A minibinder against a DUF1643 domain-containing protein

The surface this binder covers is a stretch of β-sheet and the helix lying beside it, on a DUF1643 domain-containing protein from Alphaproteobacteria. Leucines and aromatic rings sit there among charged side chains. All the structures and binding outcomes here were computed predictions, and none was measured at the bench.

The target sequence: MEKSATISECGRYRYLLLRHWDAYCYALPVCMLNPSTADDQNDDPTIRELIHFAKLWGYGGLHIVNLCAFRASHPADMQAASDPVGPENNRYLREALDYARFHDTPMLAAWGDGGAFNARETWMCSKAAHHSVDLACLGITKGDHPKHPMSRGKNRIPRDQQPIMWRKVRDASMGWVD

The starting binder, 75 residues long: MKELIEKIIKSEEELNELAKELAEKLGVEYSPEKWEVVDIIAHPIKKNKAHVFVYLKNKEDGKKVTVFGSVKIKQ

Folding the sequences together gives this model.
Amino acid sequence: MEKSATISECGRYRYLLLRHWDAYCYALPVCMLNPSTADDQNDDPTIRELIHFAKLWGYGGLHIVNLCAFRASHPADMQAASDPVGPENNRYLREALDYARFHDTPMLAAWGDGGAFNARETWMCSKAAHHSVDLACLGITKGDHPKHPMSRGKNRIPRDQQPIMWRKVRDASMGWVD
Amino acid sequence: MKELIEKIIKSEEELNELAKELAEKLGVEYSPEKWEVVDIIAHPIKKNKAHVFVYLKNKEDGKKVTVFGSVKIKQ
Repeated sequence: MEKSATISECGRYRYLLLRHWDAYCYALPVCMLNPSTADDQNDDPTIRELIHFAKLWGYGGLHIVNLCAFRASHPADMQAASDPVGPENNRYLREALDYARFHDTPMLAAWGDGGAFNARETWMCSKAAHHSVDLACLGITKGDHPKHPMSRGKNRIPRDQQPIMWRKVRDASMGWVD
Repeated sequence: MKELIEKIIKSEEELNELAKELAEKLGVEYSPEKWEVVDIIAHPIKKNKAHVFVYLKNKEDGKKVTVFGSVKIKQ
């Protein structure tokens, strides 16, 4: 199994996390809110849940990017950073969309209600539409945000959850004019 | 980003050697007769290493495979 991460020189940003267990299957592209402080070799509970769903859906790996690349265990610490997004993060987000487009797979959006921070959800939905990539999710919160994999209570996710198409390029293109 | 790729791959021969090496690690049999290189993306990991993605399309059936791995960056 291949495991790696792309972390900034200063260590404050994680732009990309990779897991790959089947060389004949492409990875599930996933966009989260922000990385925890977990490193490239250790899987936290969130990554284990994503591995579970990717395997369930027939993907051979994970290609994880974040709306904001600043590494923090608490979202409040990420929001307090001088640059929560990170200077290179938008490039990694676009490259993950290119990966999804090349393999004709949707990207999984899993950033939770926190994705509204700094207009990041709006930015990402616009870029996905521009790249002709559908966004899937594990479920939709009451606030119309894609559920985080570790959602609790009323937002709990069944272990056999199939991907839900949340933002489809066809629907977006039908709504846009000059 | 293109400048990093140019530092890693300086000829078609080097491209084919890299693609073959990455493909073998993933269990994919690469040759330029069978596979078209559609795109290459490189991300720096360390001062002298990069993670490289090679996007492949099979010339016969159009199957798409992405091979990847870490490579040393030379001067």

The binder made most of its contacts through three strands. On the first, V38, I41 and H43 lay along the target helix. On the second, F53 rested on the target's L16 and L18, and Y55 on its Y99 and F102. On the third, K64 and T66 met the end of the helix, while F68 reached target H20. Each variant was built on the best design so far, the baseline, and compared with it.

With H43F, the predicted complex seemed far more loosely bound. The histidine had lain against target Y92 and E95 and hydrogen-bonded to the glutamate. Phenylalanine is larger and cannot make that bond, either of which may have mattered, but the binder could no longer be placed reliably, leaving no new contacts to inspect.

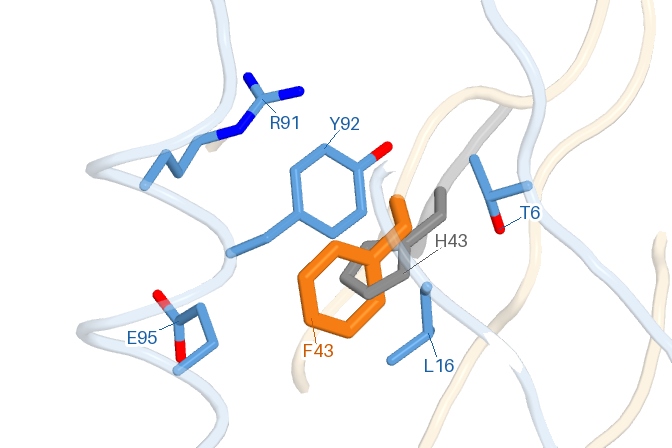
H43F near target R91, Y92 and E95, with the old side chain in gray, the new one in orange and the target's residues in blue. In every panel, a dashed line is a polar contact in that particular model; the description keeps to bonds found in a majority of the models.

I41R+F68M amounted to a large downgrade to predicted binding. I41 had touched E95 on the target helix, and F68 had met H20 on the target sheet. Both gave way to more flexible side chains, one of them charged. No trustworthy pose emerged, so there was no evidence of an arginine salt bridge to E95, nor any way to divide the blame.

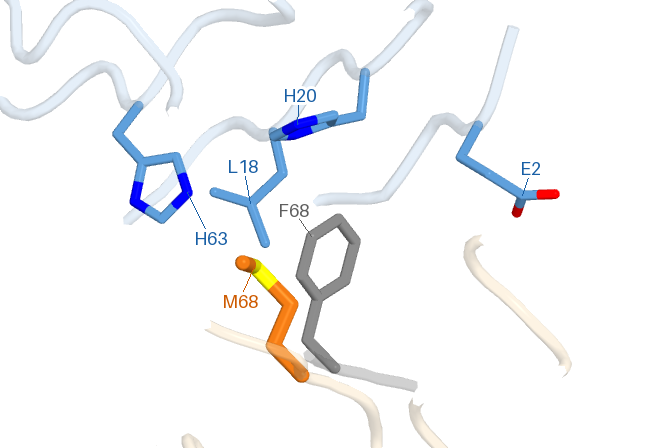
F68M beside target L18, H20 and H63.

Predicted affinity for the Y55H variant went down sharply. The tyrosine had rested against target Y99 and F102, and with histidine the binder's position became uncertain. A smaller, more polar ring probably covered that aromatic pair too poorly.

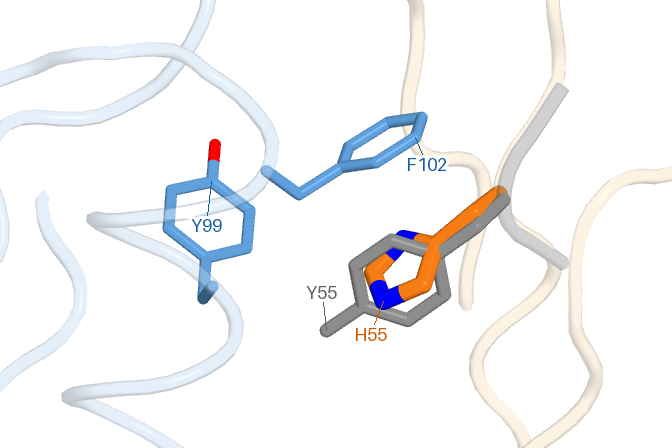
Y55H with target Y99 and F102.

The model said P44N+K64M greatly weakened the interface. P44, on the first strand, had only grazed target T6 and Y92. K64 had leaned on target F102, hydrogen-bonded to its backbone and formed a salt bridge with D104. Methionine can make neither polar contact, and replacing proline frees the backbone. Either could have hurt, and there was no dependable pose to consult.

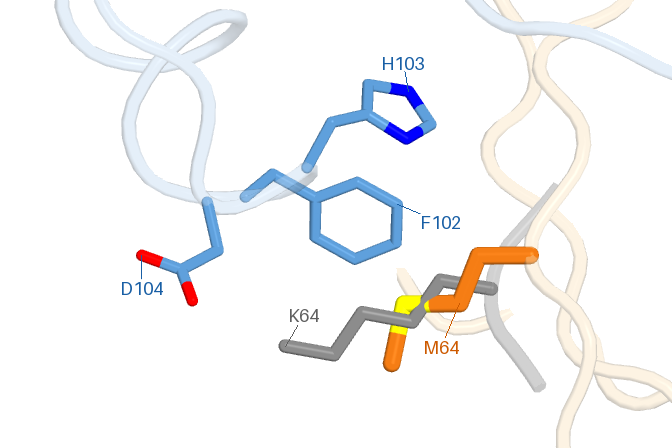
K64M alongside target F102, H103 and D104.

With Y55M+F68H, the modelled complex seemed more loosely bound. M55 still lay on target Y99 and F102, H68 kept the contact with target H20 and added a hydrogen bond, and binder H51 picked up target L18. Those contacts did not explain the loss, though methionine may fit the aromatic pair less well than tyrosine.

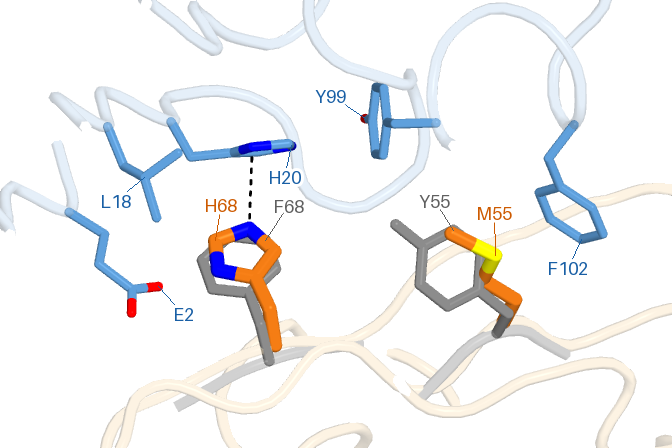
Y55M+F68H with target L18, H20, Y99 and F102.

H43V+H51Q came out as an upgrade to predicted binding. Valine gave up the hydrogen bond to target E95 but fitted against R91 as well as Y92 and E95. On the second strand, H51 had hardly reached target S4 and L18, whereas Q51 settled on L16. Nearby, binder I41 gained target D98, F53 gained E95, and the P44 backbone hydrogen-bonded to Y92. Trading two rings for slimmer side chains may have let the sheet seat closer to the helix. Both edits entered the baseline, their separate contributions unknown.

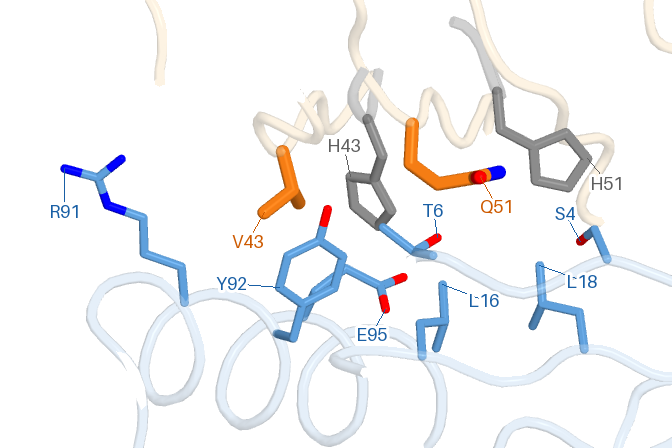
H43V+H51Q among target L16, L18, R91, Y92 and E95.

Predicted affinity for V38T+Y55L fell steeply. In the new baseline, Y55 hydrogen-bonded to target E95 and the backbone of Y99 while covering Y99 and F102, and V38 also touched F102. Leucine has neither ring nor hydroxyl, and threonine brings a polar group to a greasy contact. Both are plausible costs, though the variant had no convincing placement to confirm them.

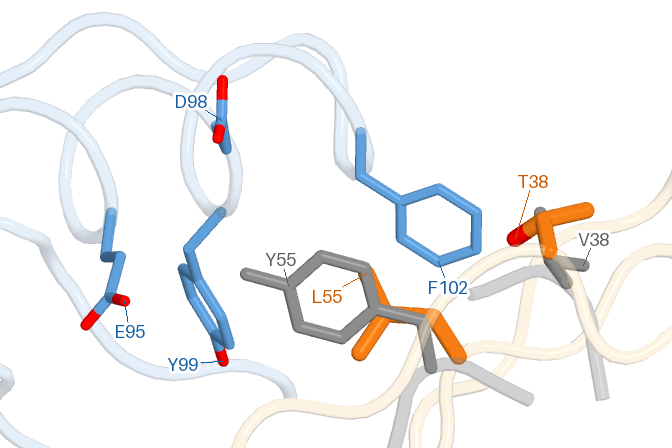
V38T+Y55L facing target E95, D98, Y99 and F102.

According to the model, V43Y+P44D severely weakened the interface. Y43 reached target L16 and hydrogen-bonded to E95 but left R91, while D44 lost the backbone bond to Y92 and found no lasting partner. The recently gained contacts of binder I41, Q51 and F53 also disappeared. A bulky ring may have wedged the strand away, and aspartate may be unwelcome near this helix's glutamates.

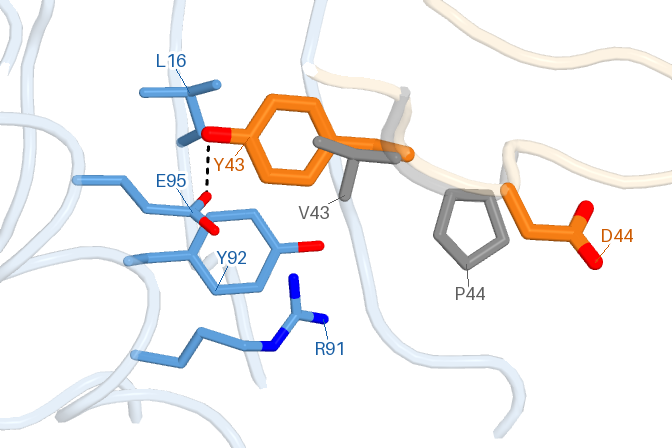
V43Y+P44D near target L16, R91, Y92 and E95, with the old binder laid onto the new pose.

With V43F alone, the computed complex seemed much more loosely bound. The ring kept target Y92 and E95 but lost R91. Along the same strand, I41 let go of target D98, P44 lost its bond to Y92, and I45 came off T6. Since valine is also nonpolar, this pointed to size or shape as the trouble.

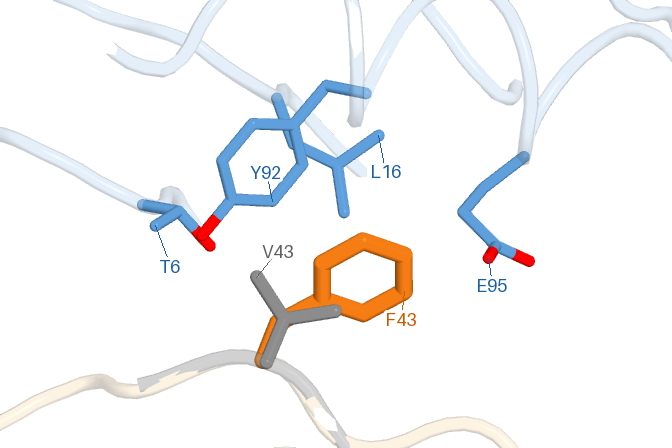
V43F near target T6, L16, Y92 and E95, with the old binder superimposed on the new pose.

I41A+V43T was roughly neutral for predicted binding. Alanine only brushed target E95, where isoleucine had covered E95 and D98. Threonine held target R91 and Y92 but not E95, and binder Y55 lost its bond to the Y99 backbone. These losses apparently cost little, perhaps because threonine preserves valine's shape. The baseline stayed as it was.

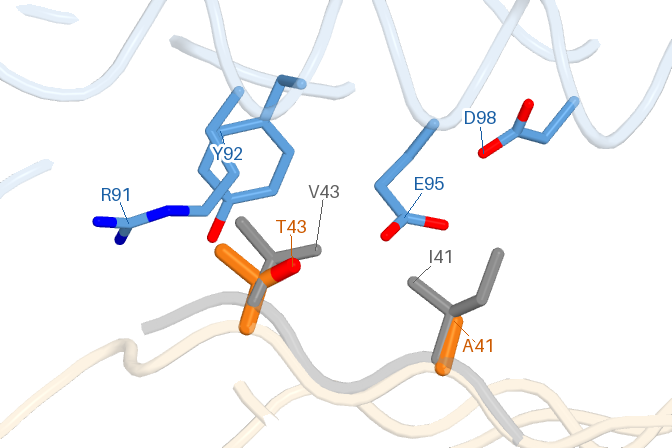
I41A+V43T against target R91, Y92, E95 and D98.

Predicted affinity for the S70K variant went up. The serine, on the third strand, had made no consistent contact, whereas lysine was long enough to hydrogen-bond to the backbone of target A5. The backbone of binder E29 also gained a bond to target Y24. The extra reach probably secured this edge of the interface, and S70K joined the baseline.

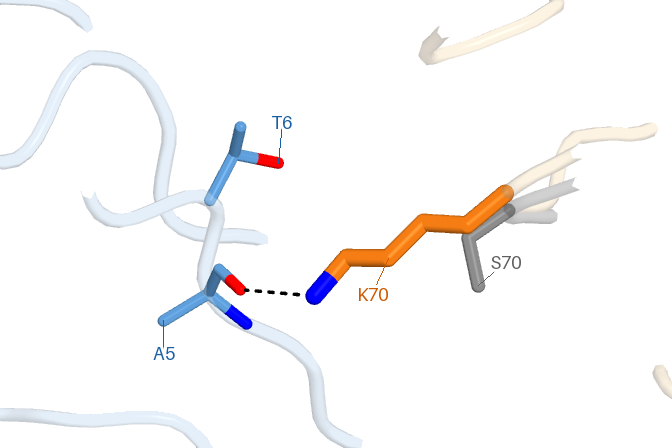
S70K beside target A5 and T6.

The model said V43D+Q51K weakened the interface. D43 formed a salt bridge with target R91 but also sat near the like charge of E95. K51 kept glutamine's hydrogen bond to target T6 and added one to S4, while moving from L16 and Y92 to L18. Binder I41, P44 and I45 each lost a contact, so the new polar pairings seemingly did not repay a poorer seating of the first strand.

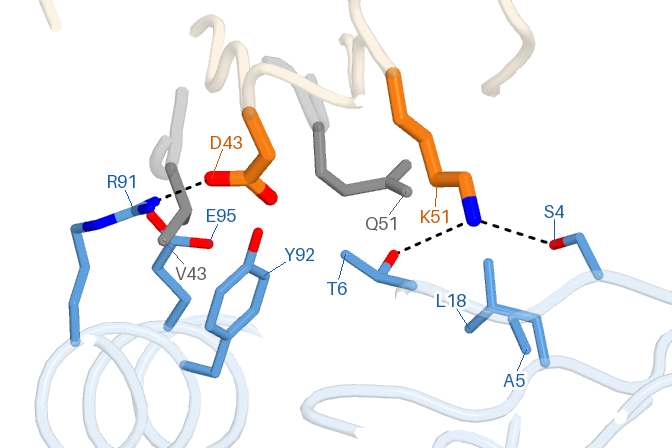
V43D+Q51K with target S4, T6, L18, R91, Y92 and E95.

With P44H, the predicted complex seemed far more loosely bound. The backbone bond to target Y92 survived, but proline's packing on R91 did not, and binder V43 and Y55 lost touch with target E95 and D98 respectively. Proline probably supplied both a compact surface and a backbone constraint that positioned its neighbours.

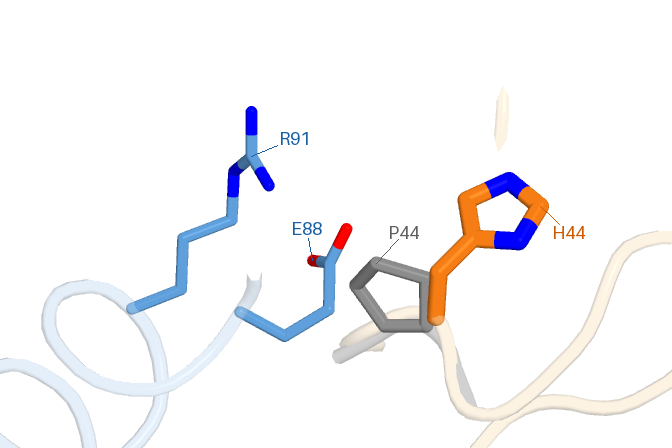
P44H next to target E88 and R91.

W35I+V43E was a major downgrade to expected binding. W35, on the first strand, had only skimmed target Y24, and isoleucine made no stable contact. E43, like the aspartate before it, paired with target R91 while approaching the negative E95. Binder P44 and Q51 lost their bonds to target Y92 and T6, and I41 left D98. An acid at 43 again looked unsuitable, although removing the tryptophan could also have disturbed the binder's own fold.

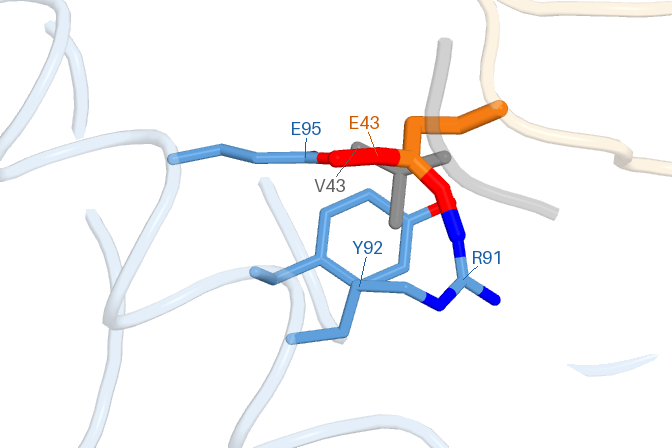
V43E with target R91, Y92 and E95.

Predicted affinity for P44N+K70L dropped a long way. Asparagine lost proline's hold on target R91 and the backbone bond to Y92, and binder V43 came away from R91 and E95. Leucine, with no side-chain donor, lost the bond to target A5. Both edits removed residues that single edits had favored, so both may have contributed.

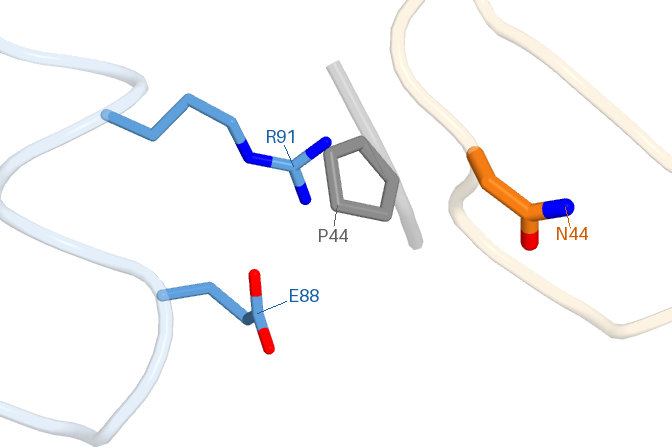
P44N close to target E88 and R91.

In the model, V43L+F68Y strengthened the interface. Leucine kept valine's contacts with target R91, Y92 and E95, offering more nonpolar surface without a rigid ring. Y68 stayed on target L18 and hydrogen-bonded to H20, which phenylalanine had simply rested against. Binder P44 also gained target E88, and K46 reached E9. Neither edit was tested alone, and both were carried forward.

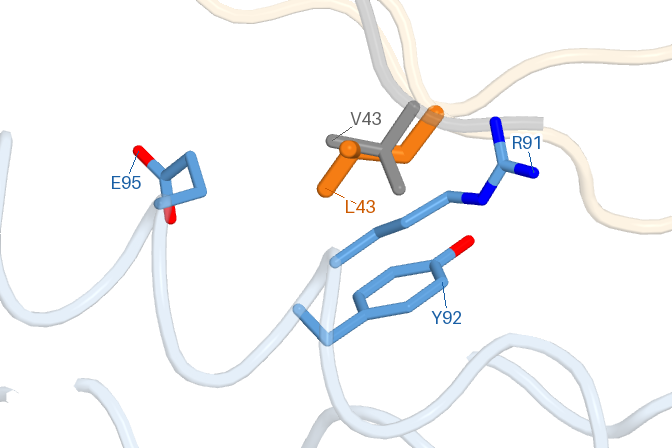
V43L against target R91, Y92 and E95.

That variant was the best overall. It differed from the start by H43L+H51Q+F68Y+S70K, had a confidently modelled interface, and was predicted to bind far better.

Its sequence: MKELIEKIIKSEEELNELAKELAEKLGVEYSPEKWEVVDIIALPIKKNKAQVFVYLKNKEDGKKVTVYGKVKIKQ

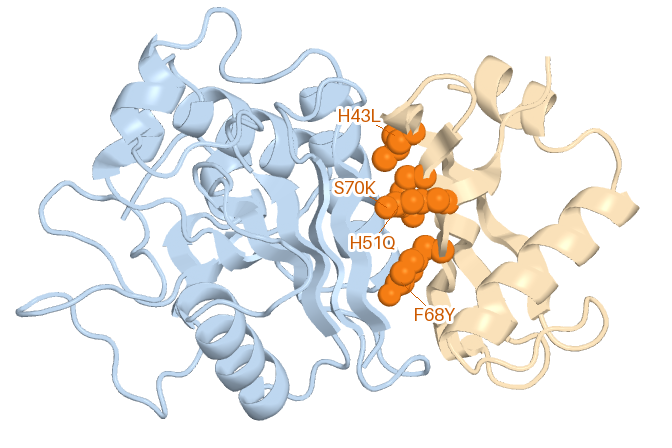
The whole final complex, with the target in pale blue, the binder in pale orange and the side chains that differ from the start as orange spheres.

For this target, the predictions favored a binder sheet seated along the helix and tied down by polar contacts at its edges. Against target R91, Y92 and E95, they preferred leucine or valine at binder position 43, followed by proline at 44. Over target Y99 and F102, they preferred tyrosine at 55, with V38 and K64 nearby, though those two were only changed alongside other edits. On the target sheet, they favored lysine at 70 to reach the A5 backbone and, as parts of paired edits, glutamine at 51 for T6 and L16 and tyrosine at 68 for L18 and H20. They argued against large rings or acids at 43, and against replacing P44 or Y55. A new salt bridge or hydrogen bond was not enough in variants where the first strand lost its packing on the helix.